# Mutating a nanobody against a VRR-NUC domain protein

The target is a VRR-NUC domain-containing protein from Negativicoccus succinicivorans.

Target sequence: MIDERDVERYLIKECEKRGWLCWKFVSPGRRGVPDRIVIRPGAVAFVEVKRKGGRVSPLQLRRIDELTRRGVAARVVKTKGDIDEMIREWESRDEV

Starting nanobody, numbered sequentially along the chain: EVQLVESGGGLVQAGGSLRLSCVASGIISSGHQLAWYRQPPGNERDWVATITYDDSVYADSVKGRFTVSRDNAKNTLYLQMNSLEPEDTATYYCWDDGRRIWGQGTLVTVSS

In silico complex, binder last:
């Protein structure tokens, strides 16, 4: 069974392969912020990592929505496949 | 190239219900944040609701009246609108944040 740590480890590894930063994100005094900030040339995205079958809490959804409504990329991933798809989408966008 | 097409808009009396659909021409990843926005006549586009996987959040003005849902087998996003008010009159757009694409919109008119 793939747990949340396995999904997060995969995200970190796939970012490292591409030379992208994948830092733990913390906002002191503000709960529910996404787990990771991914920095690649010309782009920043926040990523909330969950295990397969995990729920995104109402607070976490609120934080993600606050970011995306301001034009800041924020995404939930629950599987290695989700990460592959997200990265594929990012790489497709960057090539343009 | 994936396109989003909204449908289901129309004229409805206040207090009524309407269900909007947004059909994608290709597969939509369940990890995408899908959203409904609306643009009242002469105003800016306002956020209505977002769904990610099966979890959703709503604007305060529609909470309890509107429900967003998705059918992944049909690549379709829905917006069920109940207890409609004249202030809900707008062109409704769907948005796929993962692909950064908008639909073309469907007009909803709520009469008194």
């Amino acid at each position: 069974m793939i747990d949340e740590r396995d999904v997060e480890r995969y995200l970190i590894k796939e970012c490292e392969k591409r030379g992208w930063l994948c830092w733990k994100f913390v906002s002191p005094g503000r709960r529910g912020v996404p787990d990771r900030i991914v920095i690649r040339p010309g782009a920043v995205a926040f990523v909330e990592v969950k295990r397969k079958g995990g729920r995104v809490s109402p607070l976490q959804l609120r934080r993600i929505d606050e970011l995306t409504r301001r034009g800041v990329a924020a995404r939930v991933v629950k599987t290695k496949g989700d990460i592959d798809e997200m990265i594929r989408e990012w790489e497709s966008r960057d090539e343009v | 190239e994936v396109q989003l097409v909204e449908s289901g808009g129309g004229l409805v009396q206040a207090g009524g219900s309407l269900r909007l659909s947004c059909v994608a021409s290709g597969i939509i990843s369940s990890g995408h944040q899908l959203a409904w926005y609306r643009q009242p006549p002469g105003n800016e586009r306002d956020w209505v609701a977002t769904i990610t996987y099966d979890d959703s959040v709503y604007a305060d003005s529609v909470k309890g009246r509107f429900t967003v849902s998705r059918d992944n087998a049909k690549n379709t996003l829905y917006l069920q609108m109940n207890s409609l008010e004249p202030e809900d009159t707008a062109t409704y757009y769907c948005w796929d944040d993962g692909r950064r694409i908008w639909g073309q919109g469907t007009l909803v008119t709520v009469s008194s």

All structures and binding effects here are computed, and only experiments could confirm them.

## S29A/H32S/D55N/R100P

Does S29A/H32S/D55N/R100P impair binding to the target?

Prediction: Yes, severely. The starting nanobody remains the parent sequence, the best design so far.

In the parent's CDR1, S29 and H32 hydrogen-bond to target E85 and E89, while D55 in CDR2 bonds to the target's V56 backbone. R100 in CDR3 only grazes the target. The variant cannot be placed reliably. Losing polar contacts may contribute, but no mutation can be singled out.

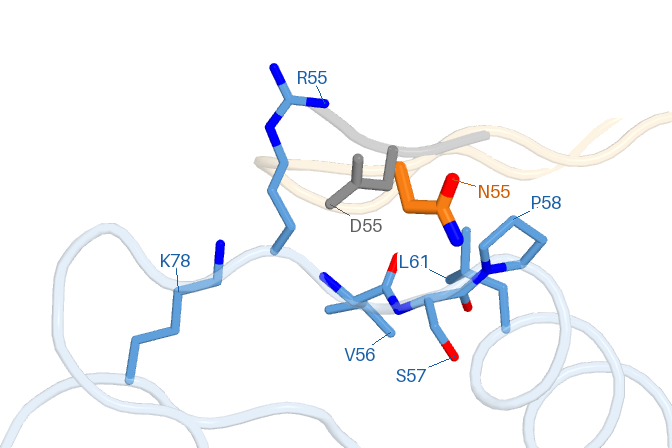
D55N overlaid on the parent's pose near target R55, V56 and K78, with the old side chain gray, the new one orange and target residues blue. Throughout, dashed lines are the polar contacts of just the one model drawn; some don't hold up in repeat predictions, and the text doesn't count them.

## S29D/T50P/Y53R/V57I

In what direction, if any, would S29D/T50P/Y53R/V57I move binding?

Prediction: Sharply downward.

In the parent's CDR2, T50 hydrogen-bonds to target D65, Y53 lies against target V76 and K78, and V57 meets target L61 and D65. No dependable pose emerges. Proline removes T50's hydroxyl, while D29 and R53 could face like charges at target E85 and K78; any of these might be responsible.

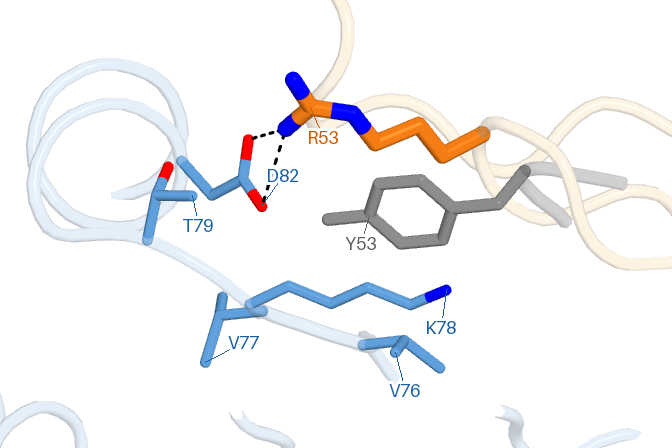
Y53R beside target V76, K78 and D82.

## R100K

Does the R100K variant bind the target less or more avidly than the parent sequence?

Prediction: More avidly, and it becomes the parent sequence.

The CDR3 arginine only brushes target G71 and R93, and the lysine, also positive, makes no persistent contact. The binder's G31 also loses its backbone hydrogen bond to target R75. These contacts do not explain the gain.

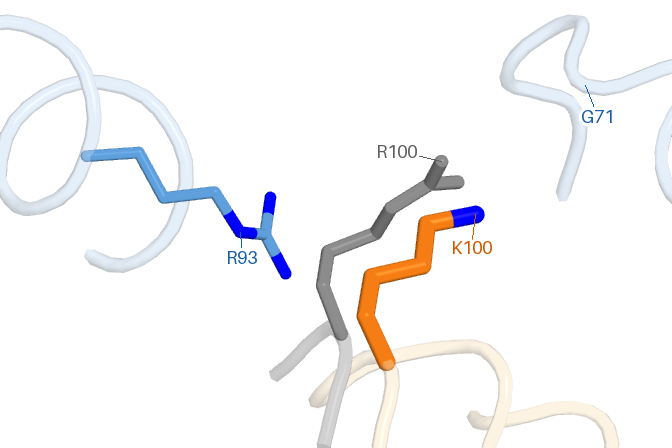
R100K near target G71 and R93.

## T52I

Would T52I be considered an affinity-maturing change?

Prediction: No, it erodes affinity, so the parent sequence stays.

T52 in CDR2 rests on target L61, and the larger, nonpolar isoleucine also reaches I64 and V76. The binder's G31 and H32 gain hydrogen bonds to target V76 and R75. However, its S29 and Q33 lose their bonds to target E85 and the A74 backbone, and H32 no longer lies against E89. In this background, the CDR1 rearrangement may cost more than the hydrophobic contact gains.

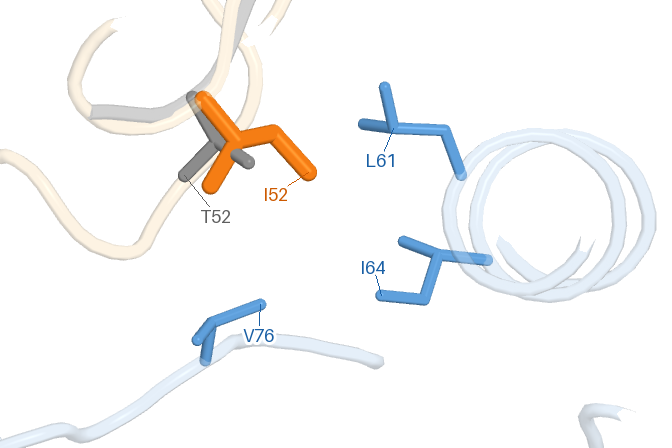
T52I among target L61, I64 and V76.

## S29P/G31R/Y53F

Does S29P/G31R/Y53F impair binding?

Prediction: Yes, greatly.

Proline removes the hydroxyl with which the binder's S29 bonds to target E85. Arginine adds bulk and positive charge at G31, close to target R75. Phenylalanine keeps Y53's ring but lacks its hydroxyl, the likely partner of target D82. The variant has no credible pose, and the individual effects cannot be separated.

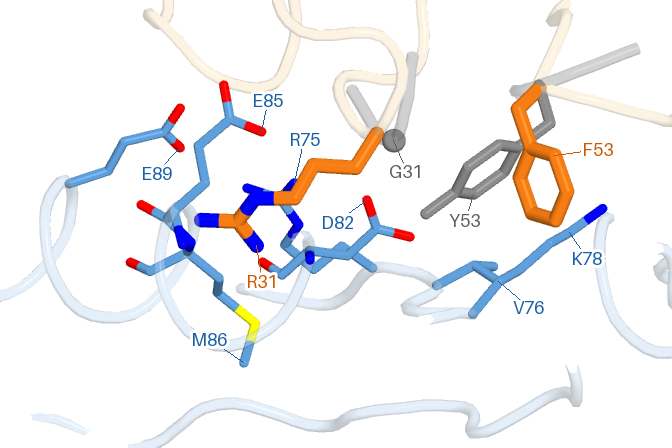
Y53F and G31R overlaid on the parent's pose near target R75, V76, K78 and D82.

## H32Y

Which way, if any, would H32Y move binding?

Prediction: Far downward.

H32 in CDR1 sits against E89 on a target helix and hydrogen-bonds to it. With tyrosine, the complex cannot be modelled with confidence. The longer side chain may be unable to reproduce histidine's bonding geometry.

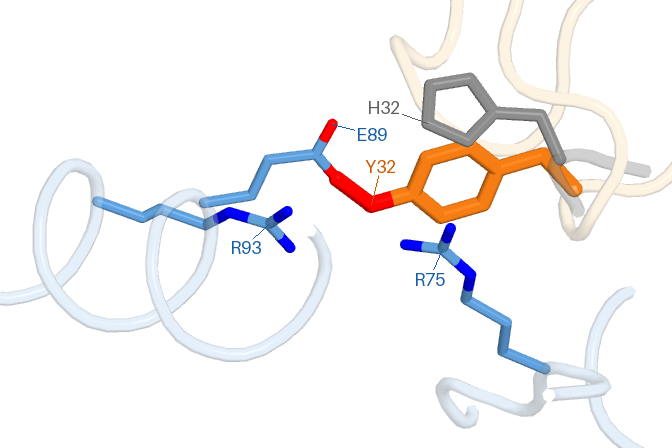
H32Y near target R75, E89 and R93.

## V57D

Is the V57D variant a less or more avid binder than the parent sequence?

Prediction: Much less avid.

V57 in CDR2 nestles against L61 and R62 on a target helix. Aspartate might seem a match for the arginine, yet no reliable pose results. In this parent, the interface may depend on valine's nonpolar contact with the leucine.

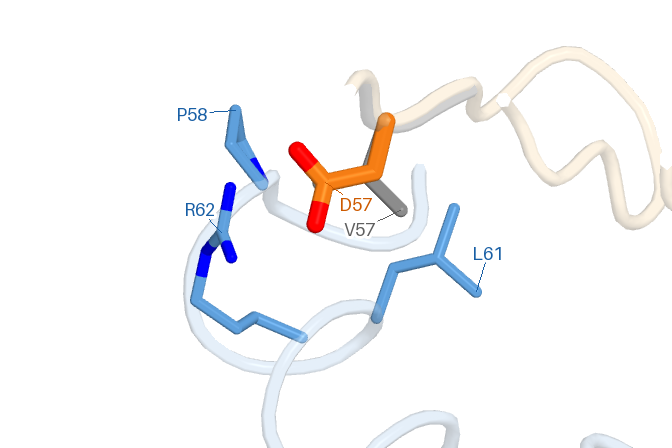
V57D overlaid on the parent's pose beside target P58, L61 and R62.

## D55Y

Would D55Y count as affinity-maturing?

Prediction: No, it erodes affinity badly.

D55 in CDR2 fits against a target loop, forming a salt bridge with R55 and a hydrogen bond to the V56 backbone. Tyrosine is bulky and uncharged, and the variant's placement becomes uncertain, plausibly because the ring cannot replace these carboxylate interactions.

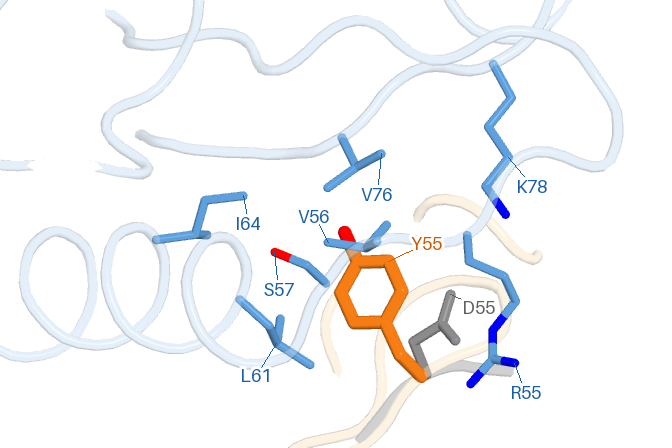
D55Y overlaid on the parent's pose near target R55, V56 and K78.

## D97T

Is binding impaired by D97T?

Prediction: Yes, heavily.

D97 in CDR3 leans on T68 in a target helix. Threonine removes the charge and adds a branch next to the backbone, and no trustworthy pose is found. The branch might crowd this spot or alter the loop, though the contacts cannot settle this.

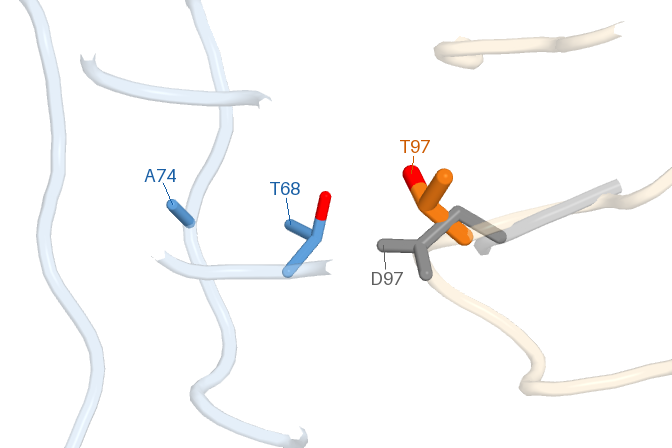
D97T near target T68 and A74.

## D55E

In what direction, if any, would D55E shift binding?

Prediction: Steeply downward.

Glutamate preserves the CDR2 charge that pairs with target R55, but the variant still lacks a convincing pose. Charge alone appears insufficient: an extra methylene may carry the carboxylate out of register with target R55 and the V56 backbone.

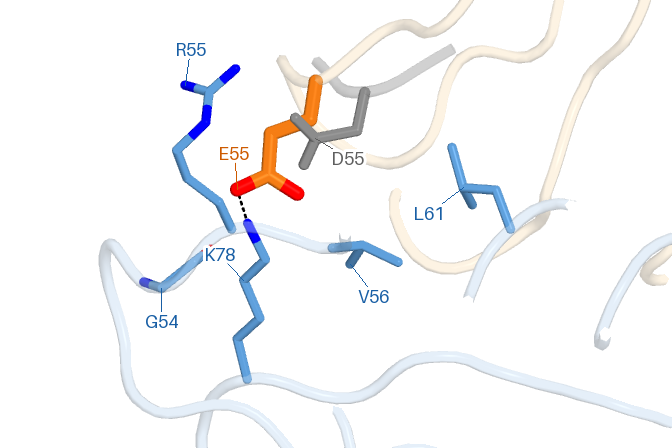
D55E beside target R55, V56 and K78.

## S29M/Y53K/S56D/R99Y

Does the S29M/Y53K/S56D/R99Y variant bind less or more avidly than the parent sequence?

Prediction: Far less avidly.

Methionine cannot replace the binder's S29 bond to target E85, and lysine substitutes a positive charge for the Y53 ring beside target K78. S56 in CDR2 and R99 in CDR3 have only glancing contacts, with target L61 and R93 respectively. The pose is unresolved, and the cause could lie with any of the mutations.

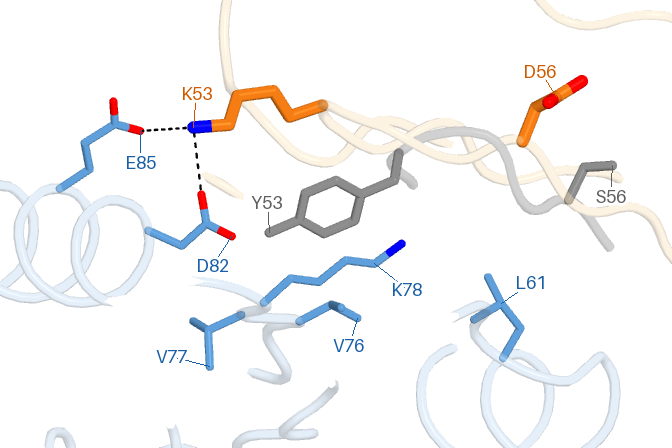
Y53K and S56D with target L61, V76, K78 and D82.

## H32S/S56R/D97S

Would H32S/S56R/D97S be an affinity-maturing change?

Prediction: No, affinity falls, and the parent sequence is retained.

The binder's S32 loses histidine's hold on target E89. Its R56 merely skims target L61, as the serine did, while S97 maintains contact with target T68. In the framework, Y37 gains contacts with target D65 and R69, and W47 shifts from those residues to R62. The binder's Q33 also loses its bond to the target's A74 backbone. Losing the histidine is a plausible, though not isolated, cause.

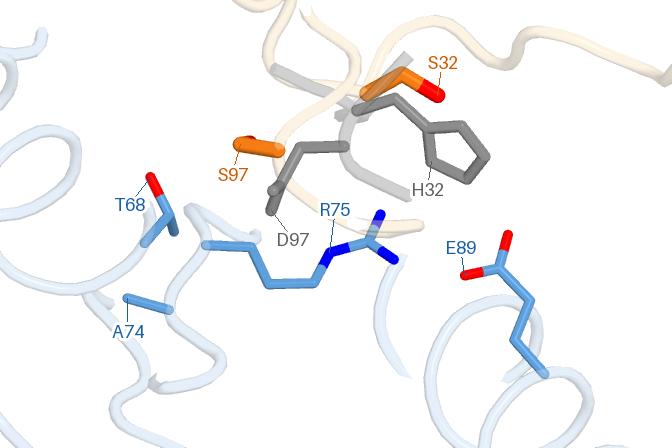
D97S and H32S with target T68, A74, R75 and E89.

## D55G

Does D55G impair binding?

Prediction: Yes, drastically.

Glycine removes the CDR2 side chain that engages target R55 and V56, and no stable placement is identified. Since smaller and larger replacements both fare poorly, aspartate's particular reach and charge probably matter together.

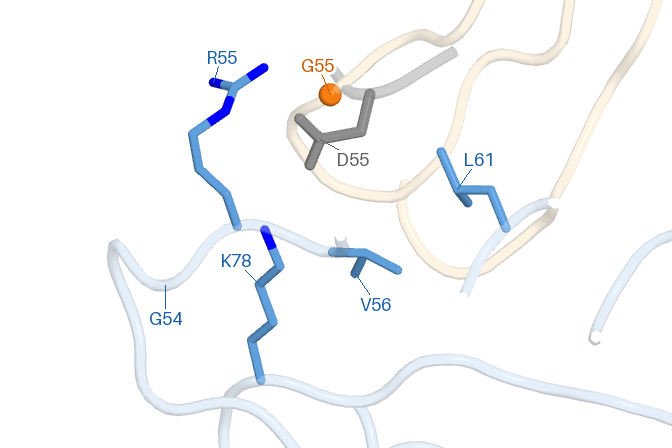
D55G near target R55, V56 and K78.

## G31E

Which way, if any, would G31E move binding?

Prediction: Strongly downward.

G31 in CDR1 lies just within reach of R75 and V76 on a target strand. Glutamate could in principle pair with the arginine, but the variant yields no dependable pose. With arginine also present in an unfavorable variant, this position may need glycine's small size or backbone freedom.

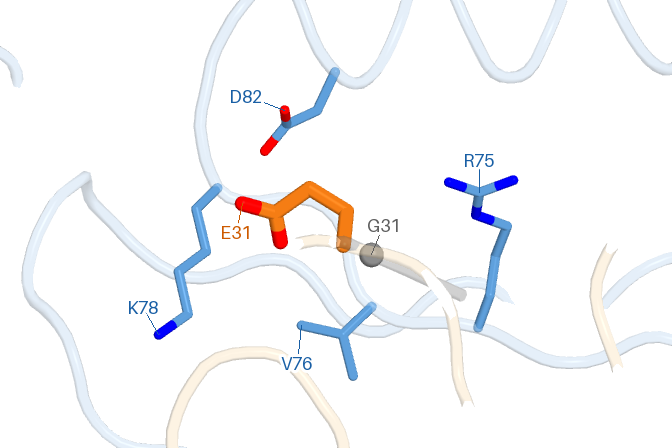
G31E overlaid on the parent's pose near target R75, V76, K78 and D82.

## T52I/Y53F/V57D/D97S

Is the T52I/Y53F/V57D/D97S variant less or more avid than the parent sequence?

Prediction: More avid. It becomes the parent sequence, carrying K100 along.

The binder's I52 extends from target L61 to I64 and V76. F53 gives up tyrosine's hydrogen bonds but rests against target V76, K78 and D82. D57 only grazes target P58 and L61, and S97 stays on target T68. In CDR1, G31 and H32 gain hydrogen bonds to target V76 and R75, while H32 eases off E89 and Q33 loses contact with I64 and A74.

T52I and V57D are each unfavorable alone, so context matters. The broader nonpolar surface of I52 and F53 may compensate for the missing valine, but the credit belongs to the set.

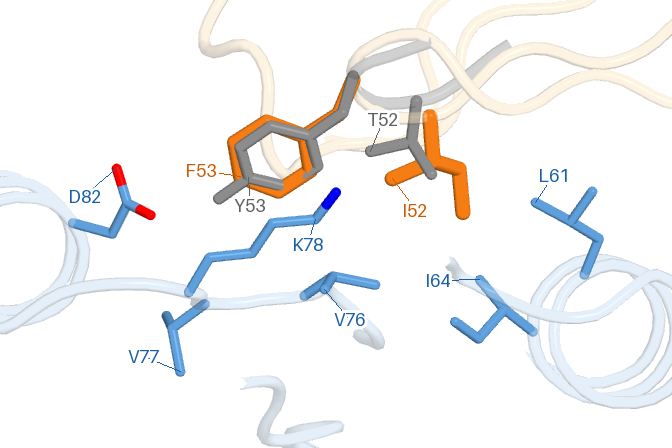
Y53F and T52I with target L61, I64, V76, K78 and D82.

## S29T/D55I/S97T

Would S29T/D55I/S97T be considered affinity-maturing?

Prediction: No, it erodes affinity severely.

In this parent, S29 hydrogen-bonds to target R75, D55 forms salt bridges with target R55 and K78, and S97 touches target T68. The variant cannot be positioned with confidence. Losing D55 and placing threonine at 97 both echo earlier unfavorable mutations, so either could suffice; the effect of S29T is unknown.

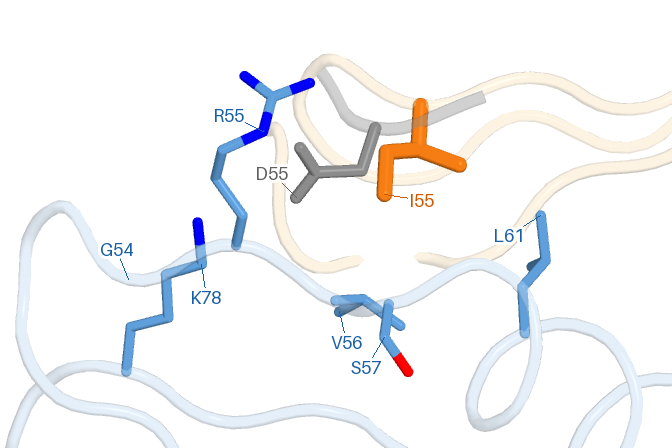
D55I near target R55, V56 and K78.

## L34M/G98A/K100R

Does L34M/G98A/K100R impair binding?

Prediction: No, it improves binding, and the variant becomes the parent sequence.

In CDR3, G98 only brushes target R93, whereas A98 settles against target R75. R100 keeps lysine's hydrogen bond to the target's G71 backbone and spreads across T68, V72 and A73 too, despite the like charge of nearby R93. CDR1 position 34 has no lasting target contact as either residue. The binder's Q33 gains contacts with target L61 and I64, while S29, G31 and H32 lose hydrogen bonds to target R75 and V76.

Broader CDR3 contact may explain the gain, though no mutation is isolated. Arginine's value at 100 seems to depend on its surroundings, given the earlier preference for lysine.

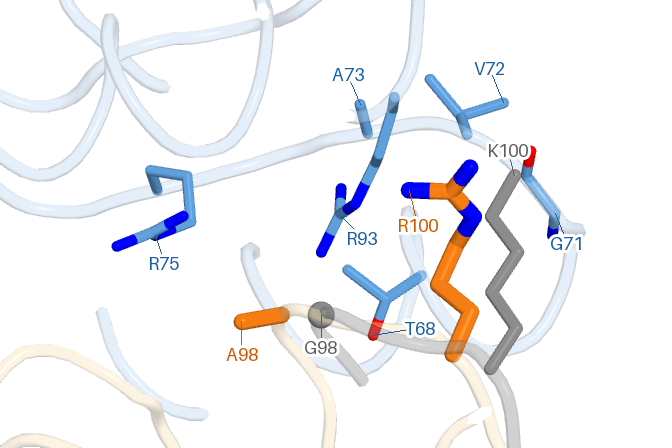
K100R and G98A with target T68, G71, V72, A73, R75 and R93.

## The overall best design

The best design carries L34M/T52I/Y53F/V57D/D97S/G98A, with its original R100 restored. It has a confidently modelled interface and is predicted to bind far better than the starting nanobody.

Its sequence: EVQLVESGGGLVQAGGSLRLSCVASGIISSGHQMAWYRQPPGNERDWVATIIFDDSDYADSVKGRFTVSRDNAKNTLYLQMNSLEPEDTATYYCWDSARRIWGQGTLVTVSS

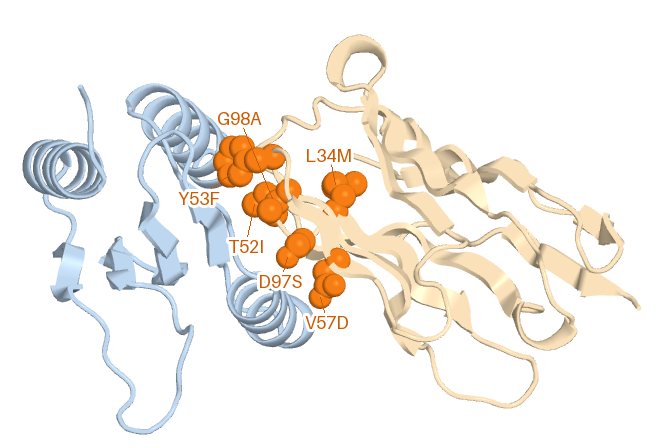
The whole final complex, with the target pale blue, the binder pale orange and side chains that differ from the start as orange spheres.

## What this target wants from a binder

The predictions most clearly favor aspartate at binder position 55, facing target R55, K78 and the V56 backbone. Beside it, they favor nonpolar I52 against target V56, L61 and V76, and an aromatic ring at 53 against V76 and K78. I52, F53 and D57 are best adopted together with S97.

In CDR1, the models favor glycine at 31 and histidine at 32, bonded to target E89. S29 bonds to target E85, although its replacements are never tested alone. Binder Q33 and T50 supply polar partners for target D65, while framework Y37, W47 and W102 cover target R62 and R69. In CDR3, the preferred combination has W95 and a small S97 on target T68, A98 on R75, and a long R100 along G71 to A73.

The predictions argue against replacing D55, even with glutamate, and against a large charged residue at 31, tyrosine at 32, threonine at 97, or T52I or V57D alone. Positive charge at 53 and prolines at interface positions appear only in unfavorable combinations, so the case against them is weaker.